# A nanobody against the helical face of Gsl2631

The target is Gsl2631, a cyanobacterial protein, represented by a sequence that may cover only one domain. Its site is largely helical and mixes nonpolar side chains with small polar and charged ones.

Target sequence: MDALHPLRLFYQGILQLAVAYYHLGNRNWQGCVILLSTGIERLDYFAPEYLGVDIETLLEQSTACLETLQALGPEGVAAFDPAQIPKIAYIRASNP

Starting nanobody (VHH) sequence: EVQLVESGGGVVQPGRSLRLSCAASGFPIRSYSMHWVRQAPGKGLEWIGWILVRGLTVYNPSLKSLVTISRDDSTNTLYLQMNSLRAEDTAIYYCARAVLGFDYYYLDYWGKGTLVTVSS

Predicted structure:
């Protein structure tokens, strides 16, 4: 029953990204890369938009972070620019 | 029926490059993340890397720069490019399909493997 509930799967994906970025803040390269990869995979099911959240942009930004992390490697993680970490964006309802 | 068939293995000299193929049938390869894993004689499984549904690749950092994973959606085939091969790269190489769970990942189908022997 719970496995068929898309809200649970969606929040799991959001949580995985949040925890990945928490590991990045602690310079845990491996934890970040693993959870970022699995979070991207889970949220891809909900692209491009779900519950007013711009999933496509979140995934594009998270993919870019993952590419940067792999280019830096575990020993270069301190050089990651925290400004690259995405913020969740909602789809605006103001478009007439 | 889901099937994964690796090919391209064989005997190769140290320092050479080799490209392995994994032909997938029964599912579109673009819809699943796919993994390469190897097992050297008498050793446990070692992860090489994976390619995500979106096409991003993630590698075991100890093998970074030595391997490249790619796929061709039109031929439903996964590839592993290996460069600068060493004797320690001798192993059976497997491709596997992932289903994502909460824990790590869950590899539900594996190929039978293709043997790579690096020897002079």
């Amino acid at each position: 029953m719970d496995a068929l509930h898309p809200l649970r799967l969606f929040y799991q994906g959001i949580l995985q990204l949040a925890v990945a970025y928490y590991h990045l803040g602690n310079r845990n390269w491996q934890g970040c890369v693993i959870l970022l990869s699995t979070g991207i995979e889970r949220l891809d099911y909900f692209a491009p938009e779900y519950l007013g959240v711009d999933i496509e942009t979140l995934l594009e930004q998270s993919t870019a972070c993952l590419e940067t992390l792999q280019a830096l490697g575990p020993e270069g993680v301190a050089a990651f620019d925290p400004a690259q970490i995405p913020k969740i964006a909602y789809i605006r309802a103001s478009n007439p | 029926e889901v099937q994964l068939v690796e090919s391209g293995g064989g005997v190769v000299q140290p320092g050479r490059s080799l490209r392995l193929s994994c032909a997938a049938s029964g599912f579109p390869i673009r819809s699943y993340s796919m993994h390469w894993v190897r097992q050297a004689p008498g050793k446990g499984l070692e992860w090489i890397g994976w390619i995500l549904v979106r096409g991003l690749t993630v590698y075991n950092p100890s093998l970074k720069s030595l391997v490249t994973i790619s796929r061709d959606d039109s031929t439903n085939t996964l590839y592993l490019q290996m460069n600068s091969l060493r004797a320690e790269d001798t192993a059976i190489y497997y491709c596997a399909r992932a289903v994502l769970g909460f824990d790590y990942y869950y590899l539900d189908y594996w190929g039978k493997g293709t043997l790579v022997t690096v020897s002079s």

All structures and outcomes described here come from computation, and none from experiment. Residues are numbered sequentially along each chain, not by an antibody scheme.

## The CDR2 surface

The binder's CDR2 loop supplies most of the starting interface. Its Trp50 and Leu52 rest on target Ser37, its Arg54 pairs with target Asp44 and Glu56, and its backbone hydrogen-bonds to target Glu41 and Gln70.

Changing binder valine 58 and tyrosine 59 both to histidine is predicted to be deleterious. Val58 originally lies against target Leu66 and Gln70, while the Tyr59 backbone bonds to Gln70. The variant cannot be placed reliably. A polar ring may suit Leu66 less well than valine does, but the two substitutions are not separated.

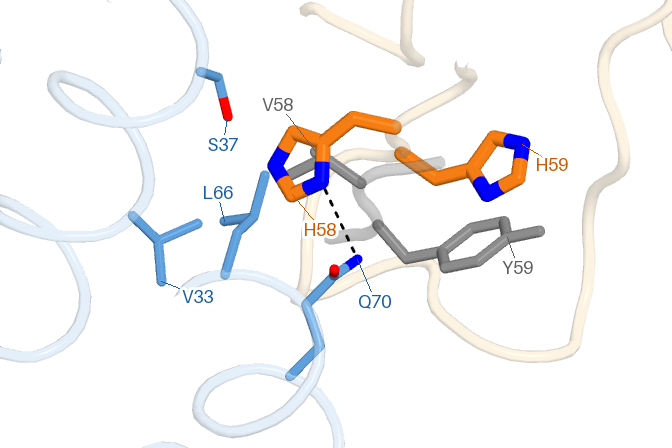
Valine 58 and tyrosine 59 to histidine, with old side chains in gray, new ones in orange, and target Val33, Ser37, Leu66 and Gln70 in blue. In every panel, a dashed line is a polar contact in that particular model; some don't hold up in repeat predictions, and the text doesn't count them.

Leucine 52 to alanine with leucine 56 to asparagine, also made in the starting design, is predicted to be harmful. Leu52 covers target Ser37, Ile40 and Glu41, and Leu56 covers Thr63, Leu66 and Glu67. No dependable arrangement emerges for the variant, plausibly because both substitutions remove nonpolar surface.

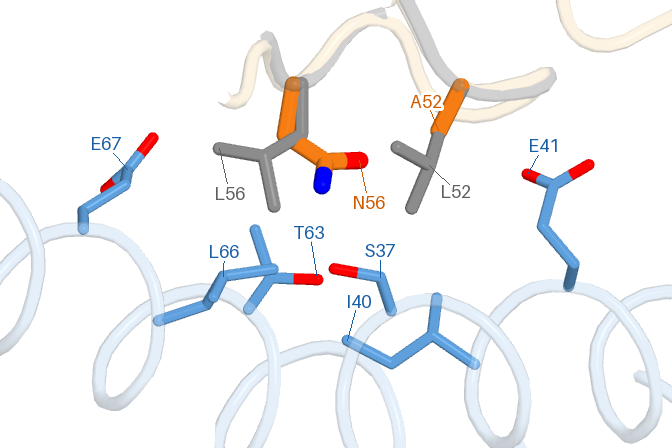
Leucine 52 to alanine and leucine 56 to asparagine, overlaid on the earlier pose near target Ser37, Ile40, Glu41, Thr63, Leu66 and Glu67.

## CDR3 and the neighboring loops

The combination of leucine 56 to isoleucine, leucine 100 to serine and tyrosine 104 to glycine is predicted to be strongly beneficial, and becomes the running best. Ile56 retains only target Thr63. Ser100 meets target Thr38 instead of Glu41, and its backbone bonds to Arg42, while the binder's Gly101 backbone switches from Arg42 to Gln16. Tyr104 had no consistent partner, whereas Gly104 grazes target Ile34, Leu35 and Thr38. Binder Trp50 also gains contact with Ile34 and a hydrogen bond to Ser37. Removing a bulky ring may let the binder settle closer, although no single substitution can be credited.

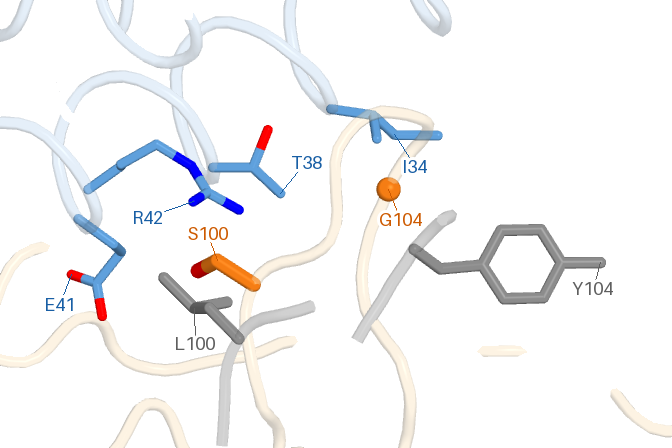
Leucine 100 to serine and tyrosine 104 to glycine, with target Ile34, Thr38, Glu41 and Arg42.

On this background, glycine 101 to alanine with glycine 104 to asparagine is predicted to be strongly deleterious. The backbone bond at 101 returns from target Gln16 to Arg42, and Asn104 finds no lasting contact. Binder Ser100 leaves Thr38 and Trp50 loses its recent gains. New hydrogen bonds, from binder Ser33 to Glu41 and the Phe102 backbone to Arg42, do not compensate. The loop may need glycine's small size or flexibility at one or both positions.

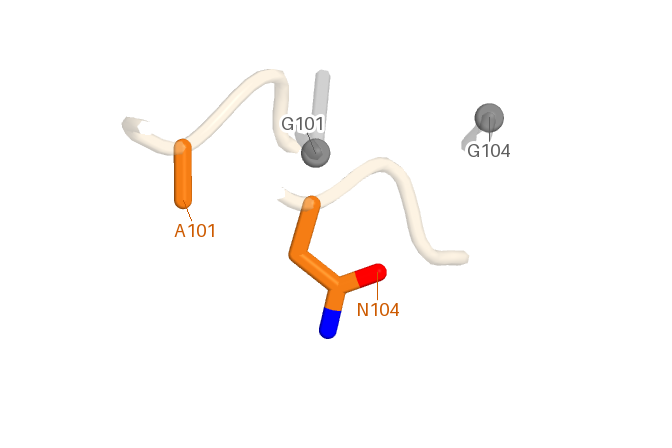
Glycine 101 to alanine and glycine 104 to asparagine, with the old binder overlaid on the new pose.

Valine 58 to phenylalanine with phenylalanine 102 to glutamine is predicted to be very harmful. In the running best, Val58 sits against target Leu66 and Gln70, and Phe102 against Gln12, Leu15 and Gln16, with a backbone bond to Gln16. The variant has no trustworthy placement, so crowding at 58 and lost aromatic packing at 102 remain conjectures.

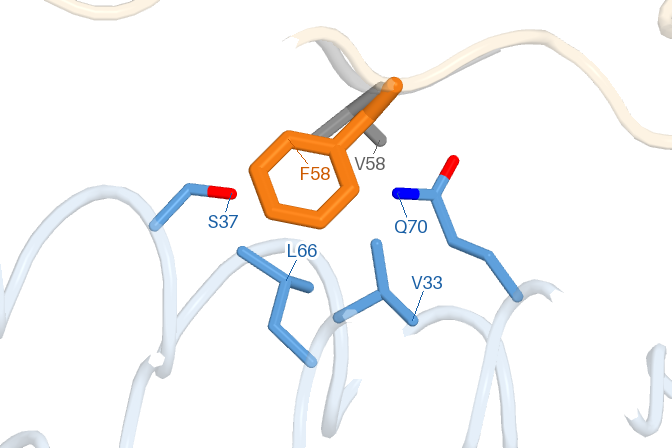
Valine 58 to phenylalanine, overlaid on the earlier pose near target Val33, Ser37, Leu66 and Gln70.

Serine 100 to leucine together with tyrosine 105 to phenylalanine is predicted to be helpful, and both are carried forward. The restored leucine keeps the Thr38 contact and the backbone bond to target Arg42, and adds packing against Glu41 and Arg42, whose side chains offer nonpolar stems. Phe105 stays on target Ser37 and Thr38 but gives up the tyrosine's contact with Glu41. Either substitution could account for the gain.

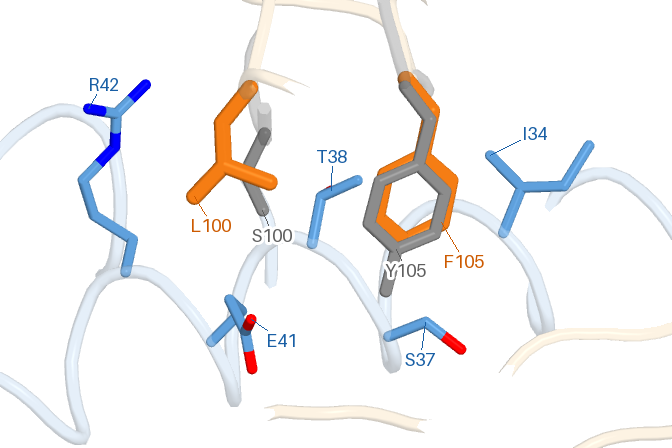
Serine 100 to leucine and tyrosine 105 to phenylalanine, with target Ile34, Ser37, Thr38, Glu41 and Arg42.

A variant combining serine 33 to histidine, in CDR1, with isoleucine 56 to leucine is predicted to be deleterious. His33 brushes target Glu41, as serine did, and also Ser37. Leu56 regains target Leu66 and Glu67, while binder Lys64 bonds to the Ala71 backbone and Phe105 reaches Ile34. These added contacts do not explain the decline.

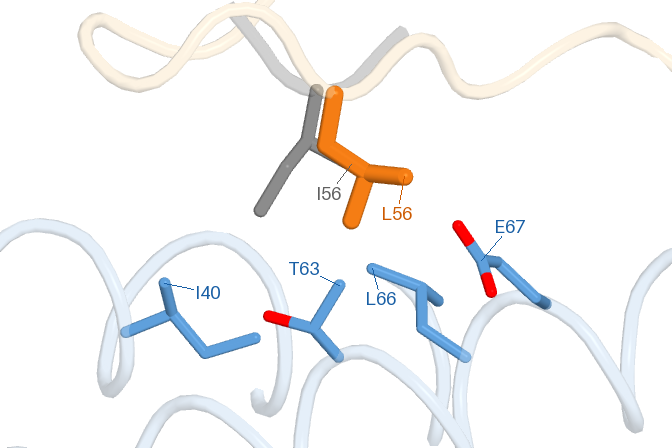
Isoleucine 56 to leucine, with target Ile40, Thr63, Leu66 and Glu67.

## The acidic patch and the central helix

Replacing CDR2 arginine 54 with tryptophan is predicted to be strongly deleterious. Tryptophan still lies against target Asp44 and Leu59, and hydrogen-bonds to Asp44, but the salt bridges to Asp44 and Glu56 disappear. A neutral ring appears to be a poor substitute for positive charge beside these carboxylates.

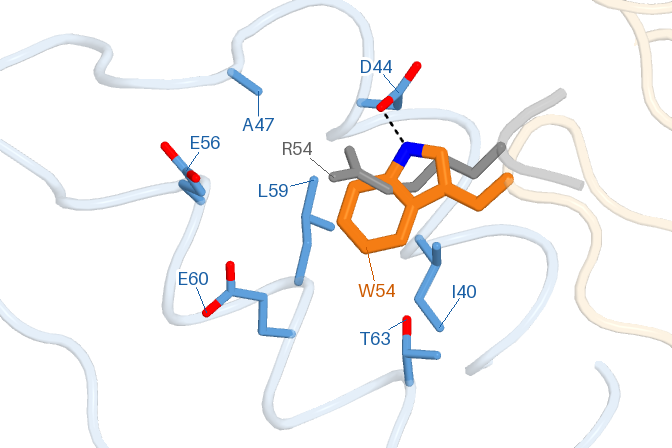
Arginine 54 to tryptophan, with target residues including Asp44, Glu56 and Leu59.

In CDR3, phenylalanine 105 to threonine is predicted to be very harmful. The shorter side chain loses touch with target Ser37 and Thr38. Binder Trp50 loses its Ile34 contact and Ser37 hydrogen bond, and the Gly101 backbone moves from Gln16 to Arg42. The ring therefore seems to support the seating of both loops, which new hydrogen bonds elsewhere fail to replace.

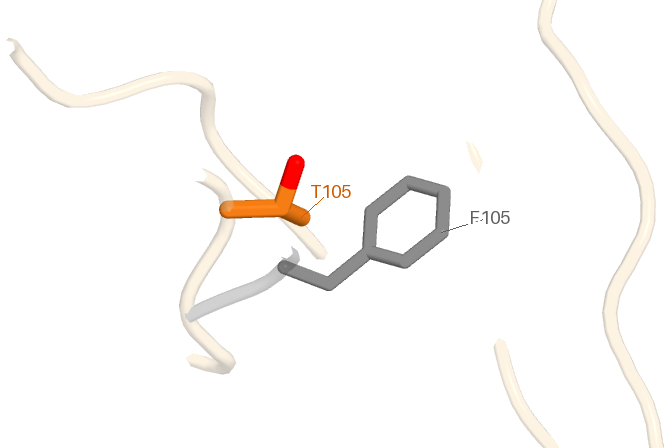
Phenylalanine 105 to threonine, with the old binder overlaid on the new pose.

Arginine 54 to lysine is predicted to be neutral, and the running best keeps arginine. Lysine preserves the packing and salt bridge with target Asp44 but no longer reaches Glu56 or Leu59. Set beside the tryptophan result, this suggests that a positive charge near Asp44 is what matters most here.

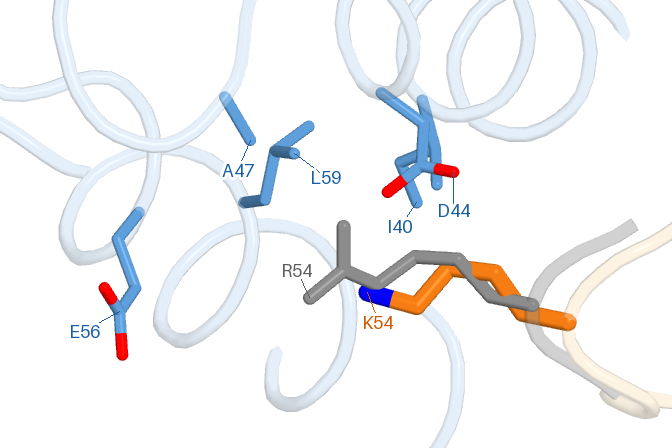
Arginine 54 to lysine, with target residues including Asp44, Glu56 and Leu59.

## The surface between the helices and its rim

Leucine 52 to phenylalanine is predicted to be beneficial and enters the running best. At this stage leucine contacts only target Ser37 and Glu41. The ring keeps both and adds Ile40 and Leu66, apparently bridging nonpolar surfaces on neighboring helices. Binder Val53 exchanges its backbone bond to Glu41 for packing against Ile40 and Asp44, while Arg54 ceases to pack against Asp44 but keeps its salt bridges.

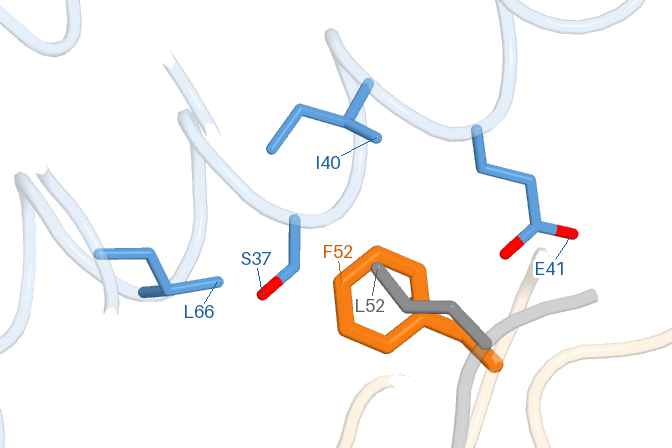
Leucine 52 to phenylalanine, with target Ser37, Ile40, Glu41 and Leu66.

Together, valine 53 to isoleucine, tyrosine 59 to phenylalanine and phenylalanine 102 to tyrosine are predicted to be strongly deleterious. Beforehand, Val53 rests on target Ile40, Glu41 and Asp44, the Tyr59 backbone bonds to Gln70, and Phe102 skims Leu15, Gln16 and Leu35. Each substitution is conservative, yet the variant yields no reliable complex, leaving the cause unresolved.

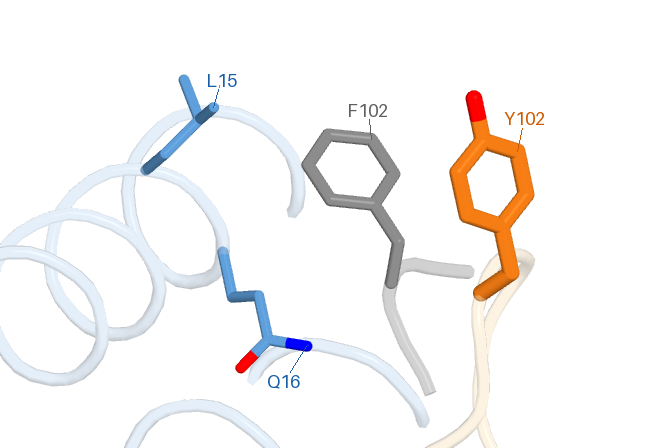
Phenylalanine 102 to tyrosine, overlaid on the earlier pose near target Leu15 and Gln16.

In CDR1, serine 31 to tyrosine is predicted to be harmless but brings no gain, and is not retained. Both residues make only glancing contact with target Glu41, consistent with a peripheral position that has room to spare.

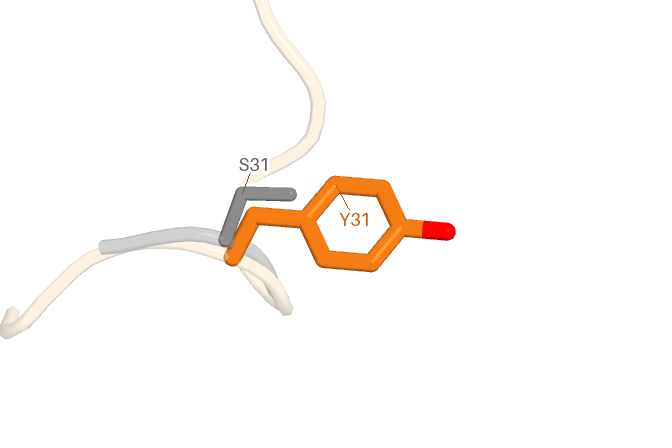
Serine 31 to tyrosine, with no target residue near enough to be drawn.

Pairing phenylalanine 52 to leucine with isoleucine 56 to valine is predicted to be very harmful. Leu52 loses target Ser37 and Leu66, although Val56 keeps Thr63. The binder shifts and gains hydrogen bonds to Glu41, but its Val53 leaves Ile40 and its Trp50 loses both Ile34 and the bond to Ser37. The earlier comparison at 52 suggests that losing the ring contributes, while the share of Val56 is unknown.

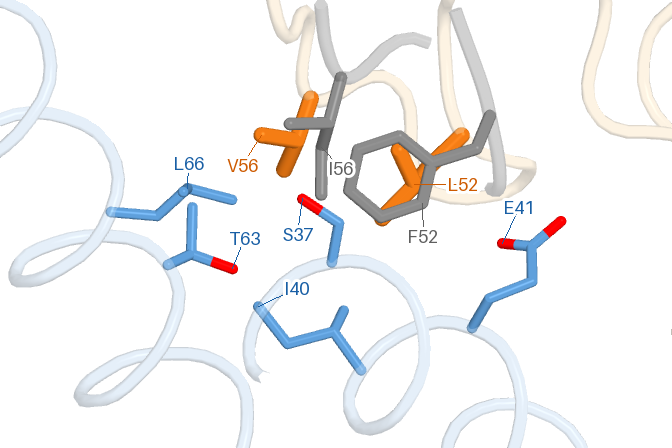
Phenylalanine 52 to leucine and isoleucine 56 to valine, with target Ser37, Ile40, Glu41, Thr63 and Leu66.

Phenylalanine 52 to methionine is predicted to be deleterious. Methionine holds target Ser37, Ile40 and Glu41 but misses Leu66, and binder Val53 trades Ile40 and Asp44 for its former backbone bond. A flexible nonpolar chain probably fills this space less completely than the ring.

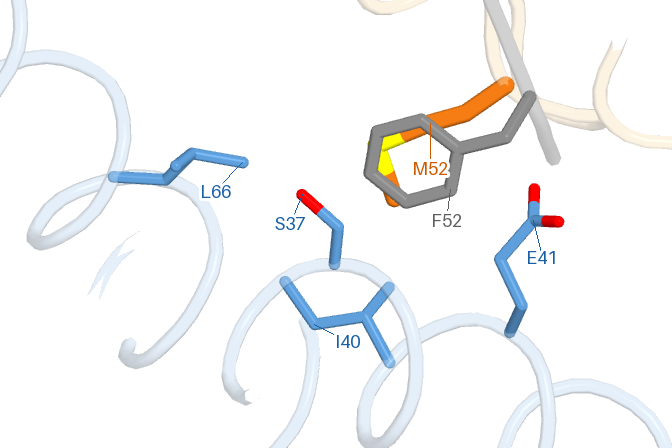
Phenylalanine 52 to methionine, with target Ser37, Ile40, Glu41 and Leu66.

The substitution of phenylalanine 52 to arginine is predicted to be strongly deleterious, so phenylalanine stays. No convincing placement is found. Despite the nearby target Glu41, a charged group is probably costly to bury where the ring meets Ile40 and Leu66.

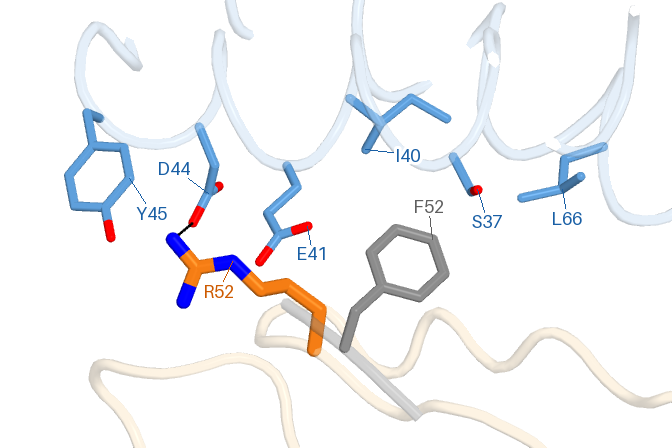
Phenylalanine 52 to arginine, overlaid on the earlier pose near target Ser37, Ile40, Glu41, Asp44, Tyr45 and Leu66.

## The interface as a whole

The overall best design carries leucine 52 to phenylalanine, leucine 56 to isoleucine, tyrosine 104 to glycine and tyrosine 105 to phenylalanine, with position 100 back at leucine. It is predicted to be far better than the start, and its interface is modelled with confidence.

Final sequence: EVQLVESGGGVVQPGRSLRLSCAASGFPIRSYSMHWVRQAPGKGLEWIGWIFVRGITVYNPSLKSLVTISRDDSTNTLYLQMNSLRAEDTAIYYCARAVLGFDGFYLDYWGKGTLVTVSS

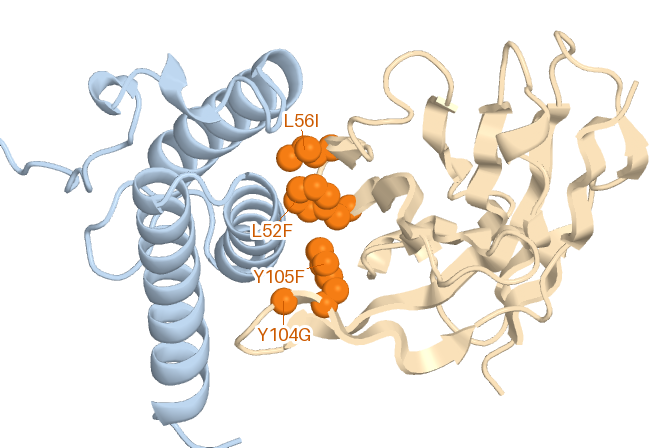
The final complex, with the target in pale blue, the binder in pale orange and side chains that differ from the start as orange spheres.

The predictions favor a binder that covers the helices with nonpolar side chains and meets the acidic patch with a positive charge. The clearest preferences are phenylalanine at 52, spanning target Ile40 and Leu66, an aromatic ring at 105 over Ser37 and Thr38, and arginine or lysine at 54 beside Asp44. Combined substitutions give less direct support to Ile56, Val58, Leu100 and the glycines at 101 and 104. The favored designs also keep binder Trp50 against target Ile34 and Ser37, and the backbone at 57 and 59 bonded to Gln70.

The predictions disfavor arginine or a slimmer nonpolar chain at 52, a neutral ring at 54, a small polar residue at 105, and enlarging both CDR3 glycines. Extra hydrogen bonds elsewhere do not appear to repay the loss of this central packing.